Designing a minibinder for a fish zinc finger protein

The target is zinc finger protein 613-like isoform X2 from Xyrichtys novacula.

Target sequence: MDRVNKCSVCDKVFTEKSNLTRHMKIHAPKENQCDVCGKSFTTKPQLNNHIKLHQYPSIPLYRQGEARLQCTDAARAVTEAPRKVVDPTWLDPVKAEAAAKTLGGEMWKGQLVLTWGKYAGQSFRWLLENDVGWVVWLLAEYCKKGEKAELLQWQKERMLEYARQFPSVTCHLEKRLGVR

Starting binder sequence: SIAAILRERIEILLDEYNEYRREHPDEIPPDSGPSGAYQEVLDRIDGAILAAQIALYRVEEAQ

Predicted complex (target, then binder):
Amino acid sequence: MDRVNKCSVCDKVFTEKSNLTRHMKIHAPKENQCDVCGKSFTTKPQLNNHIKLHQYPSIPLYRQGEARLQCTDAARAVTEAPRKVVDPTWLDPVKAEAAAKTLGGEMWKGQLVLTWGKYAGQSFRWLLENDVGWVVWLLAEYCKKGEKAELLQWQKERMLEYARQFPSVTCHLEKRLGVR
Amino acid sequence: SIAAILRERIEILLDEYNEYRREHPDEIPPDSGPSGAYQEVLDRIDGAILAAQIALYRVEEAQ
Repeated sequence: MDRVNKCSVCDKVFTEKSNLTRHMKIHAPKENQCDVCGKSFTTKPQLNNHIKLHQYPSIPLYRQGEARLQCTDAARAVTEAPRKVVDPTWLDPVKAEAAAKTLGGEMWKGQLVLTWGKYAGQSFRWLLENDVGWVVWLLAEYCKKGEKAELLQWQKERMLEYARQFPSVTCHLEKRLGVR
Repeated sequence: SIAAILRERIEILLDEYNEYRREHPDEIPPDSGPSGAYQEVLDRIDGAILAAQIALYRVEEAQ
């Protein structure tokens, strides 16, 4: 079938080659355009700085005087769904680090995936965005008691390193630990 | 095979985990870690799931 004009990127099929050729322009990289939001920038350094904003998690803010921070509706939905197995990549620190770095650049630790508990299958970034209160509790317990299981210790240490990049999270963690 | 046994064990443990959560829907605290008895049951089942997953991964890597 030498008349099949199929896009190798998105698998759409076209009746004429000229339509395929025109379509392929949508896959051509636009100069200095963000793949996440579509904004364009004059220089590559401007694009690179902008892309870093998409890597920054939208962490719920504690208001002064609040005793509790509730999870999001998305977090409730995840905990109400049946728990499933996690991709084996995340069970191996070497493979997990490589996969996360491929996805995440400088904030790659946010792409690491939890392999246990009510949020198994969710990234560290997702955890901060959707249940930061739970993350603060988990890390406080880790700082106080440590972790004997080698994989879990590795994961909790990476989560701590990630969370410490965000002053609002660090502030609440220090309050739970009683550090001044 | 060992892998088939481990896959079946993981399925049984997932069913047990999910069944326990369905039977206790109102025990998840809103702003802190899980409470004692509820968390102990979930942690025990969850630990077994993780151990079986790691064992399965190692068996498949050796093949």

All structures and binding outcomes here are computed predictions, and none has been measured.

The first round makes the binder changes L14W in helix 1, G33Y in the loop and Q53G in helix 2. Versus the starting design, predicted binding is far worse. Originally, L14 rests against target R83 and K84, G33 grazes target W137, and Q53 meets target V85. The variant has no reliable placement, so crowding by the aromatic rings or a helix loosened by glycine are only possibilities.

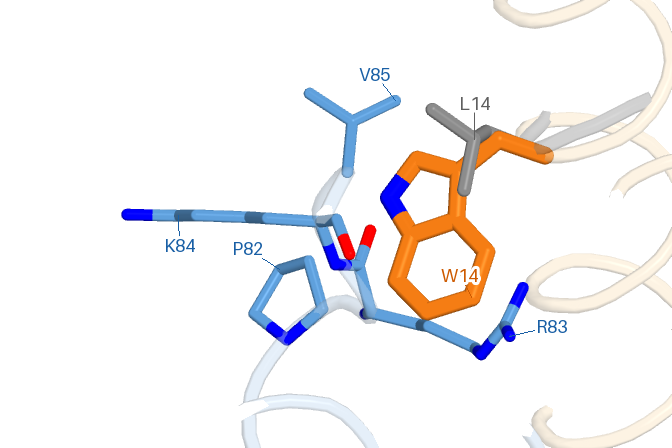
L14W, overlaid on the earlier pose near target R83 and K84, with the old side chain gray, the new one orange and target residues blue. Throughout, dashed lines are the polar contacts of just the one model drawn; a bond that most other predictions lack is treated as absent in the text.

Next come I10L in helix 1 and L50R and Q53N in helix 2. The modeled complex suggests that they loosen binding. L10 gains packing on target V85, while N53 trades that residue for target L91. R50 keeps leucine's contact with target L152 but loses W116, and binder I54 leaves target L151. A charged side chain may suit this hydrophobic patch poorly.

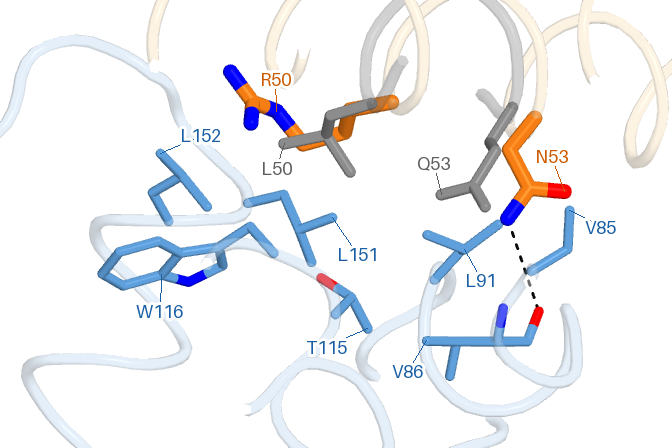
L50R and Q53N near target V85, L91, W116 and L152.

R21K in helix 1, with L50V and I54S in helix 2, is expected to leave binding about as it is. Like arginine, K21 hydrogen bonds to the backbone of target T79 and A81. V50 keeps target W116 but not L152, and S54 lets go of target L151, so some of this packing appears dispensable. The starting design remains the running best.

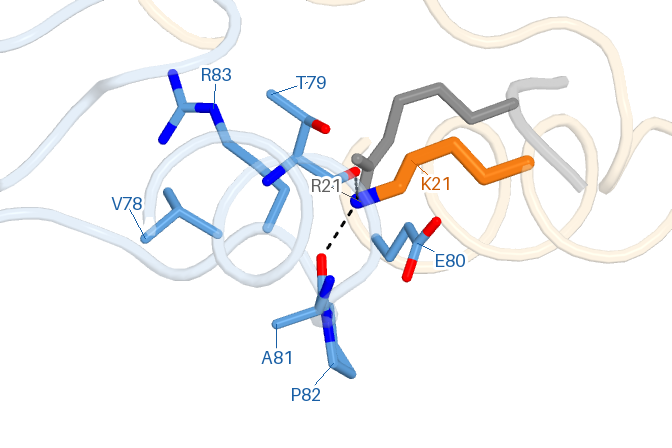
R21K beside target T79 and A81.

Once E8R and R21K are made in helix 1 and E40A in helix 2, the predicted interaction is strengthened. K21 again preserves the bonds to target T79 and A81, while positions 8 and 40 have no lasting target contact before or after. The contacts do not explain the gain, though removing two acidic residues might improve charge balance. All three changes enter the running best.

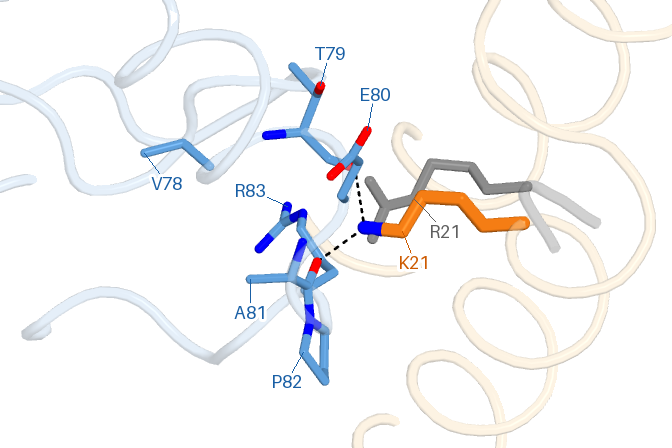
R21K with target residues V78 to R83.

With I49E, L50Q and E61P, all in helix 2, the binder likely ranks far below the running best. Beforehand, I49 brushes target R83, L50 lies against target L152, and E61 forms a salt bridge with target K95. No dependable complex emerges afterward. Two hydrophobic residues become polar, and proline removes a charge and can disrupt a helix, any of which could contribute.

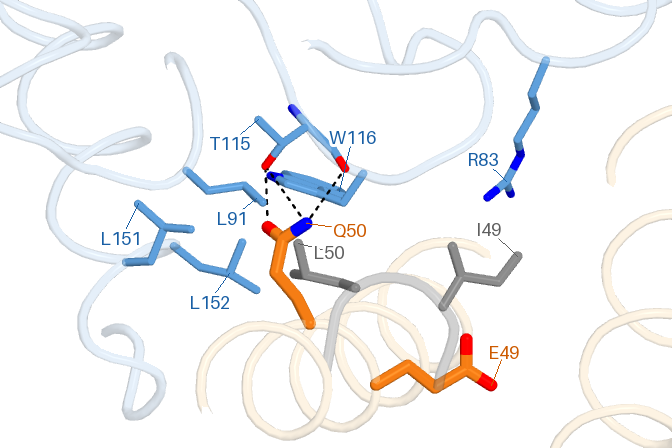
L50Q and I49E near target R83, W116 and L152.

Versus the running best, K21Y in helix 1, P30Y in the loop and Y57I in helix 2 are predicted to bind far worse. Y21 swaps its backbone hydrogen bonds for packing on target T79 and K118, and Y30 newly reaches target C71 and R76. I57 meets target L91 but gives up tyrosine's packing on target P88 and hydrogen bonds to D92 and K95. The added packing apparently cannot replace these polar links.

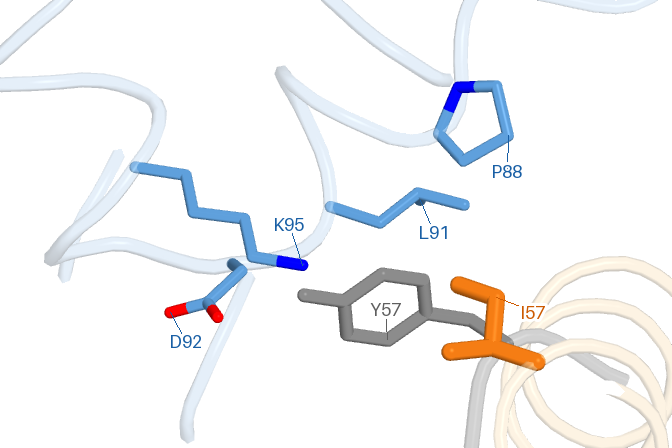
Y57I among target P88, L91, D92 and K95.

The modeled complex suggests that P25R in helix 1, with P30A and G33P in the loop, tightens binding. Position 25 stays clear of the target. Unlike the proline it replaces, A30 packs against target R76, and its backbone hydrogen bonds to target K118. P33 settles onto target W137, which glycine only skimmed. Proline may both stiffen the loop and complement the aromatic ring, though no change is tested alone. All three are carried forward.

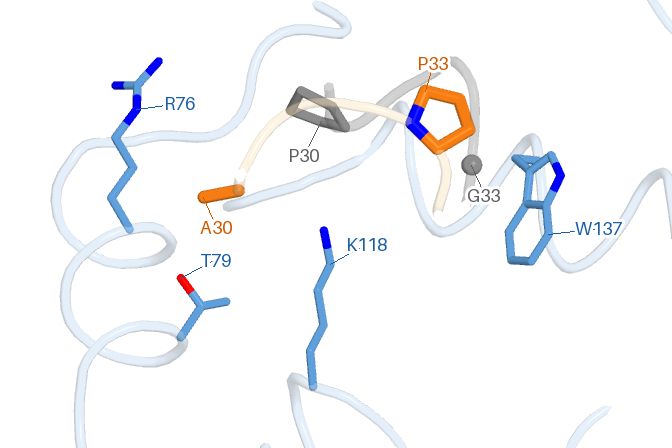
P30A and G33P near target R76, K118 and W137, with the old binder overlaid on the new pose.

L14I and N18F in helix 1, with P34K in the loop, are expected to weaken binding. I14 shifts from target R83 and K84 to V85. F18 lies against target A81 and P82 but cannot make asparagine's hydrogen bond to the R83 backbone. K34 loses proline's contact with target W137, as does binder P33, so both helix and loop give up contacts.

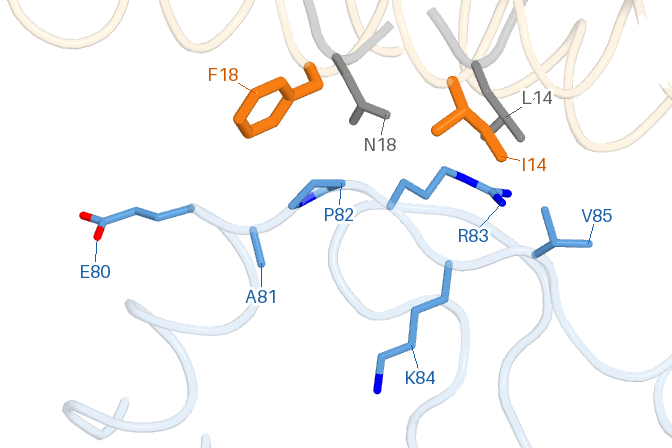
N18F and L14I along target residues E80 to V85.

Once K21N is made in helix 1 and I49D and Q53Y in helix 2, the predicted interaction is severely undermined. In the running best, K21 bonds to the target backbone, while I49 and Q53 lightly touch the region around target R83. The variant cannot be placed with confidence, leaving the cause uncertain.

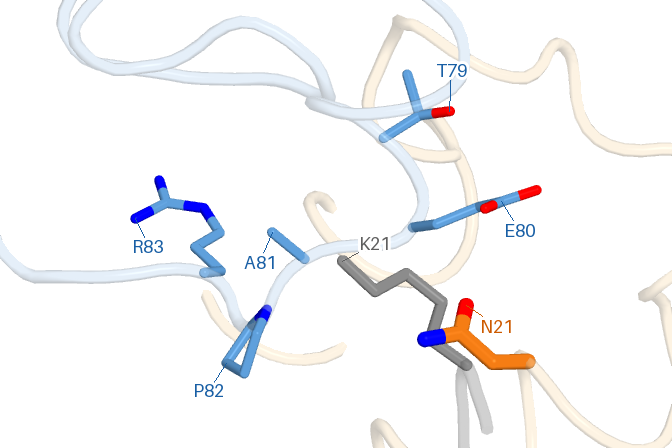
K21N, overlaid on the earlier pose beside target T79 and A81.

With K21A in helix 1 and P33S and P34D in the loop, the binder likely ranks below the running best. Alanine cannot reach the backbone of target T79 and A81, and neither polar loop residue stays on target W137. New packing of binder R25 on target E80 seems insufficient compensation.

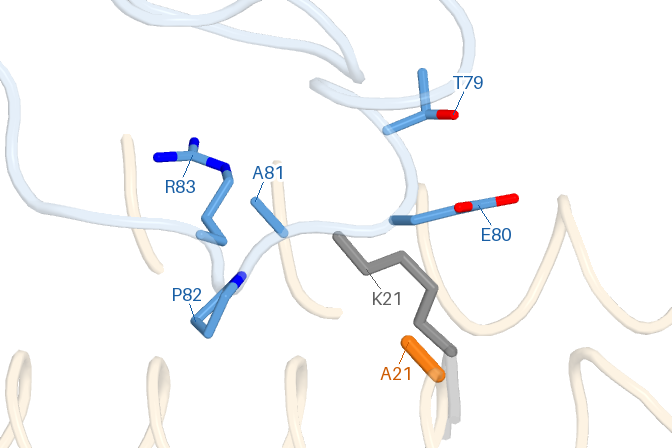
K21A near target T79 and A81.

Versus the running best, I10Y and Y17F in helix 1, with E61N in helix 2, are predicted to bind far worse. Y10 remains marginal near target V85, and F17 keeps tyrosine's packing on target R83. Neutral N61 loses the salt bridge to target K95, a plausible cost, although binder L14 and A30 also slip from target K84 and R76, respectively.

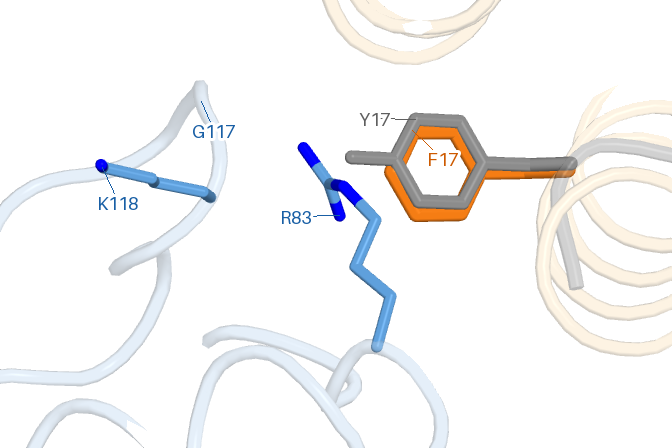
Y17F near target R83, G117 and K118.

The modeled complex suggests that I10S in helix 1, with L50F and E61D in helix 2, loosens binding. S10 loses a faint contact with target V85. F50 extends beyond target L152 to L91, T115, W116 and L151, and D61 retains the salt bridge to target K95. Binder L14 leaves target K84, but the contacts offer little else to explain the decline. More packing need not mean a better design.

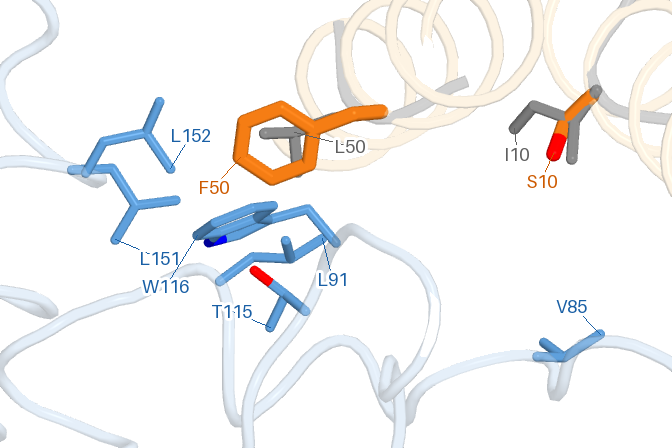
L50F and I10S near target V85, L91, W116 and L152.

K21Y in helix 1, P34E in the loop and D46E in helix 2 are expected to weaken binding greatly. Like aspartate, E46 pairs with target R83, packs against W116 and hydrogen bonds to the G117 backbone. However, Y21 again forfeits the bonds to target T79 and A81, and E34 leaves target W137. These losses are the more visible suspects.

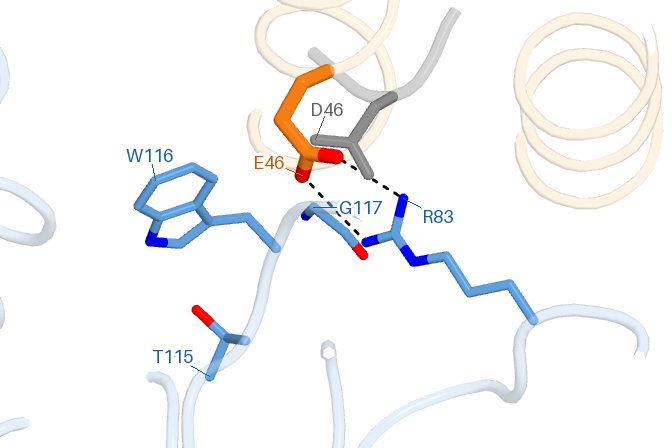
D46E beside target R83, W116 and G117.

Once N18Q is made in helix 1, P34D in the loop and A37W in helix 2, the predicted interaction is undermined. The longer Q18 only skims target P82 and R83 and loses the backbone hydrogen bond, suggesting that amide reach matters. D34 keeps contact with target W137 this time, and position 37 stays off the interface.

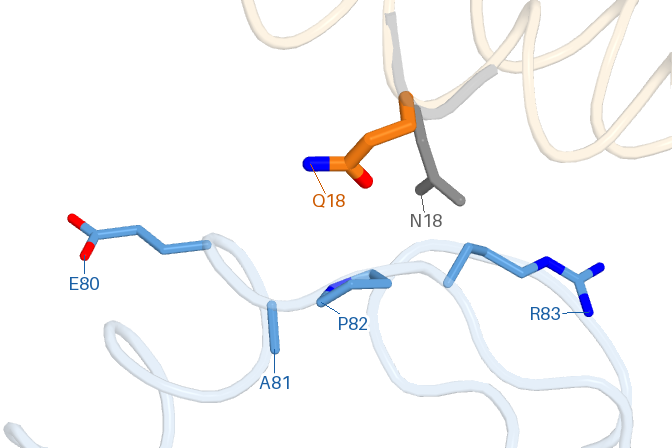
N18Q alongside target residues E80 to R83.

With P34W in the loop and L50S and E61Y in helix 2, the binder likely ranks below the running best. Despite its size, W34 does not hold target W137. The small, polar S50 loses target L152, and uncharged Y61 merely brushes target K95. Each change removes a contact, so the cost may be shared.

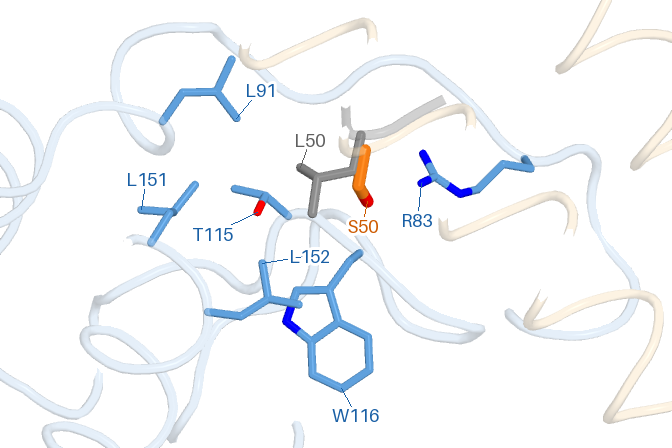
L50S near target R83, W116 and L152.

Versus the running best, K21R in helix 1, D31I in the loop and E61K in helix 2 are predicted to bind worse. R21 keeps the bonds to target T79 and A81. I31 loses aspartate's salt bridge to target R76, and binder A30 also leaves that residue. K61 switches from target K95 to D92, but this new charge pair apparently does not offset the losses.

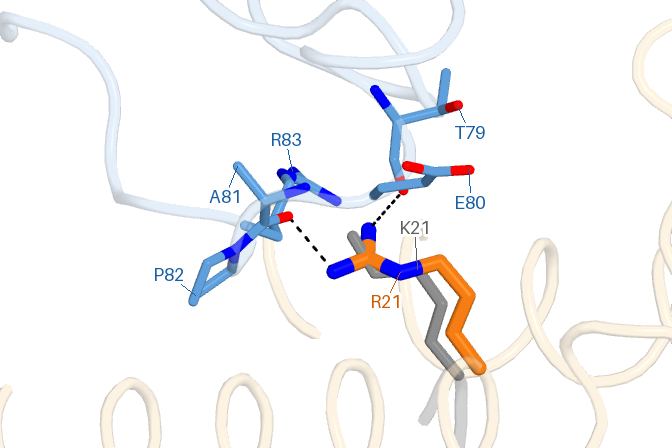
K21R beside target T79 and A81.

The modeled complex suggests that Y17H in helix 1, with Q53N and E61M in helix 2, greatly loosens binding. H17 still rests on target R83. Where glutamine made only light contacts, N53 hydrogen bonds to the target V86 backbone and packs against L91. M61 cannot form the salt bridge to target K95, which may contribute without accounting for the whole drop.

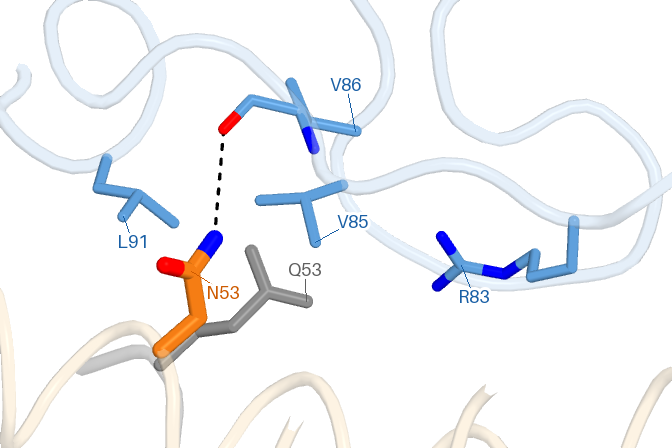
Q53N near target V85, V86 and L91.

K21N in helix 1, with Q53E and I54Y in helix 2, is expected to weaken binding greatly. The shorter N21 bonds to target T79 but not A81. E53 gains a hydrogen bond to the target V86 backbone, while Y54 loses target L151 and only grazes L91. Since serine was tolerated at position 54 earlier, tyrosine's bulk may matter more than the lost contact.

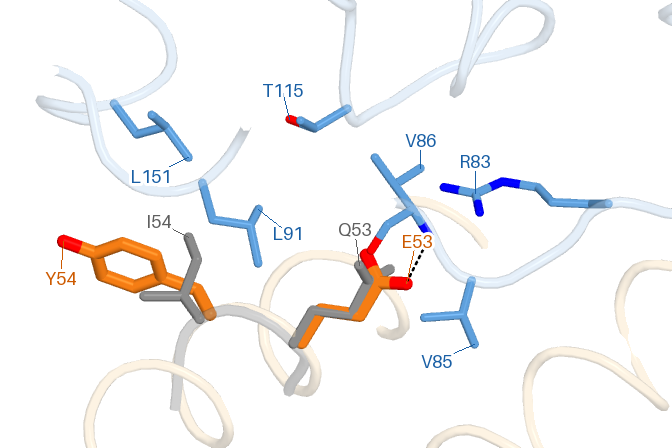
Q53E and I54Y near target V86, L91 and L151.

The best design overall carries E8R, R21K, P25R, P30A, G33P and E40A. It is predicted to bind far better than the starting design, with a confidently modeled interface.

Final binder sequence: SIAAILRRRIEILLDEYNEYKREHRDEIPADSPPSGAYQAVLDRIDGAILAAQIALYRVEEAQ

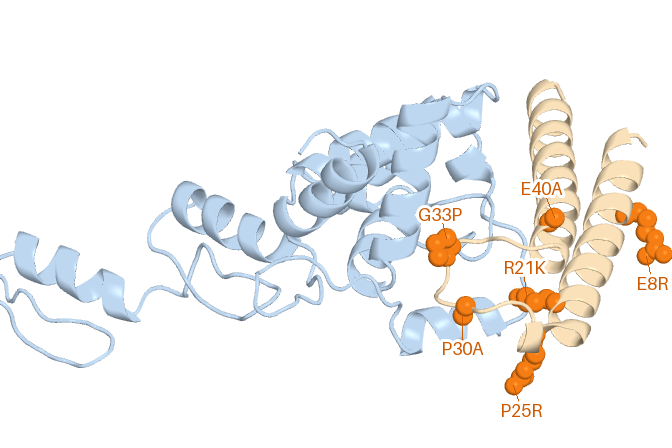
The final complex, with the target pale blue, the binder pale orange and side chains that differ from the start as orange spheres.

The predictions favor a binder that surrounds target R83, using L14 and Y17 for packing, the short amide of N18 for a backbone hydrogen bond, and acidic D46 for a salt bridge. Position 21 suits a long, basic side chain, lysine or arginine, that reaches the backbone of target T79 and A81. In the loop, they favor A30 and acidic D31 at target R76, with prolines 33 and 34 against target W137. Along helix 2, moderately sized hydrophobic residues at 50 and 54 meet target L152 and L151, with some tolerance for trimming. Binder Y57 bonds to target D92 and K95, and E61 supplies the negative charge for K95.

The predictions disfavor variants with short or aromatic residues at 21, polar or aromatic ones at 50, or replacements for N18, P34, Q53, Y57 or E61, even when new contacts appear. Because changes always come in groups, these preferences are inferences about individual positions.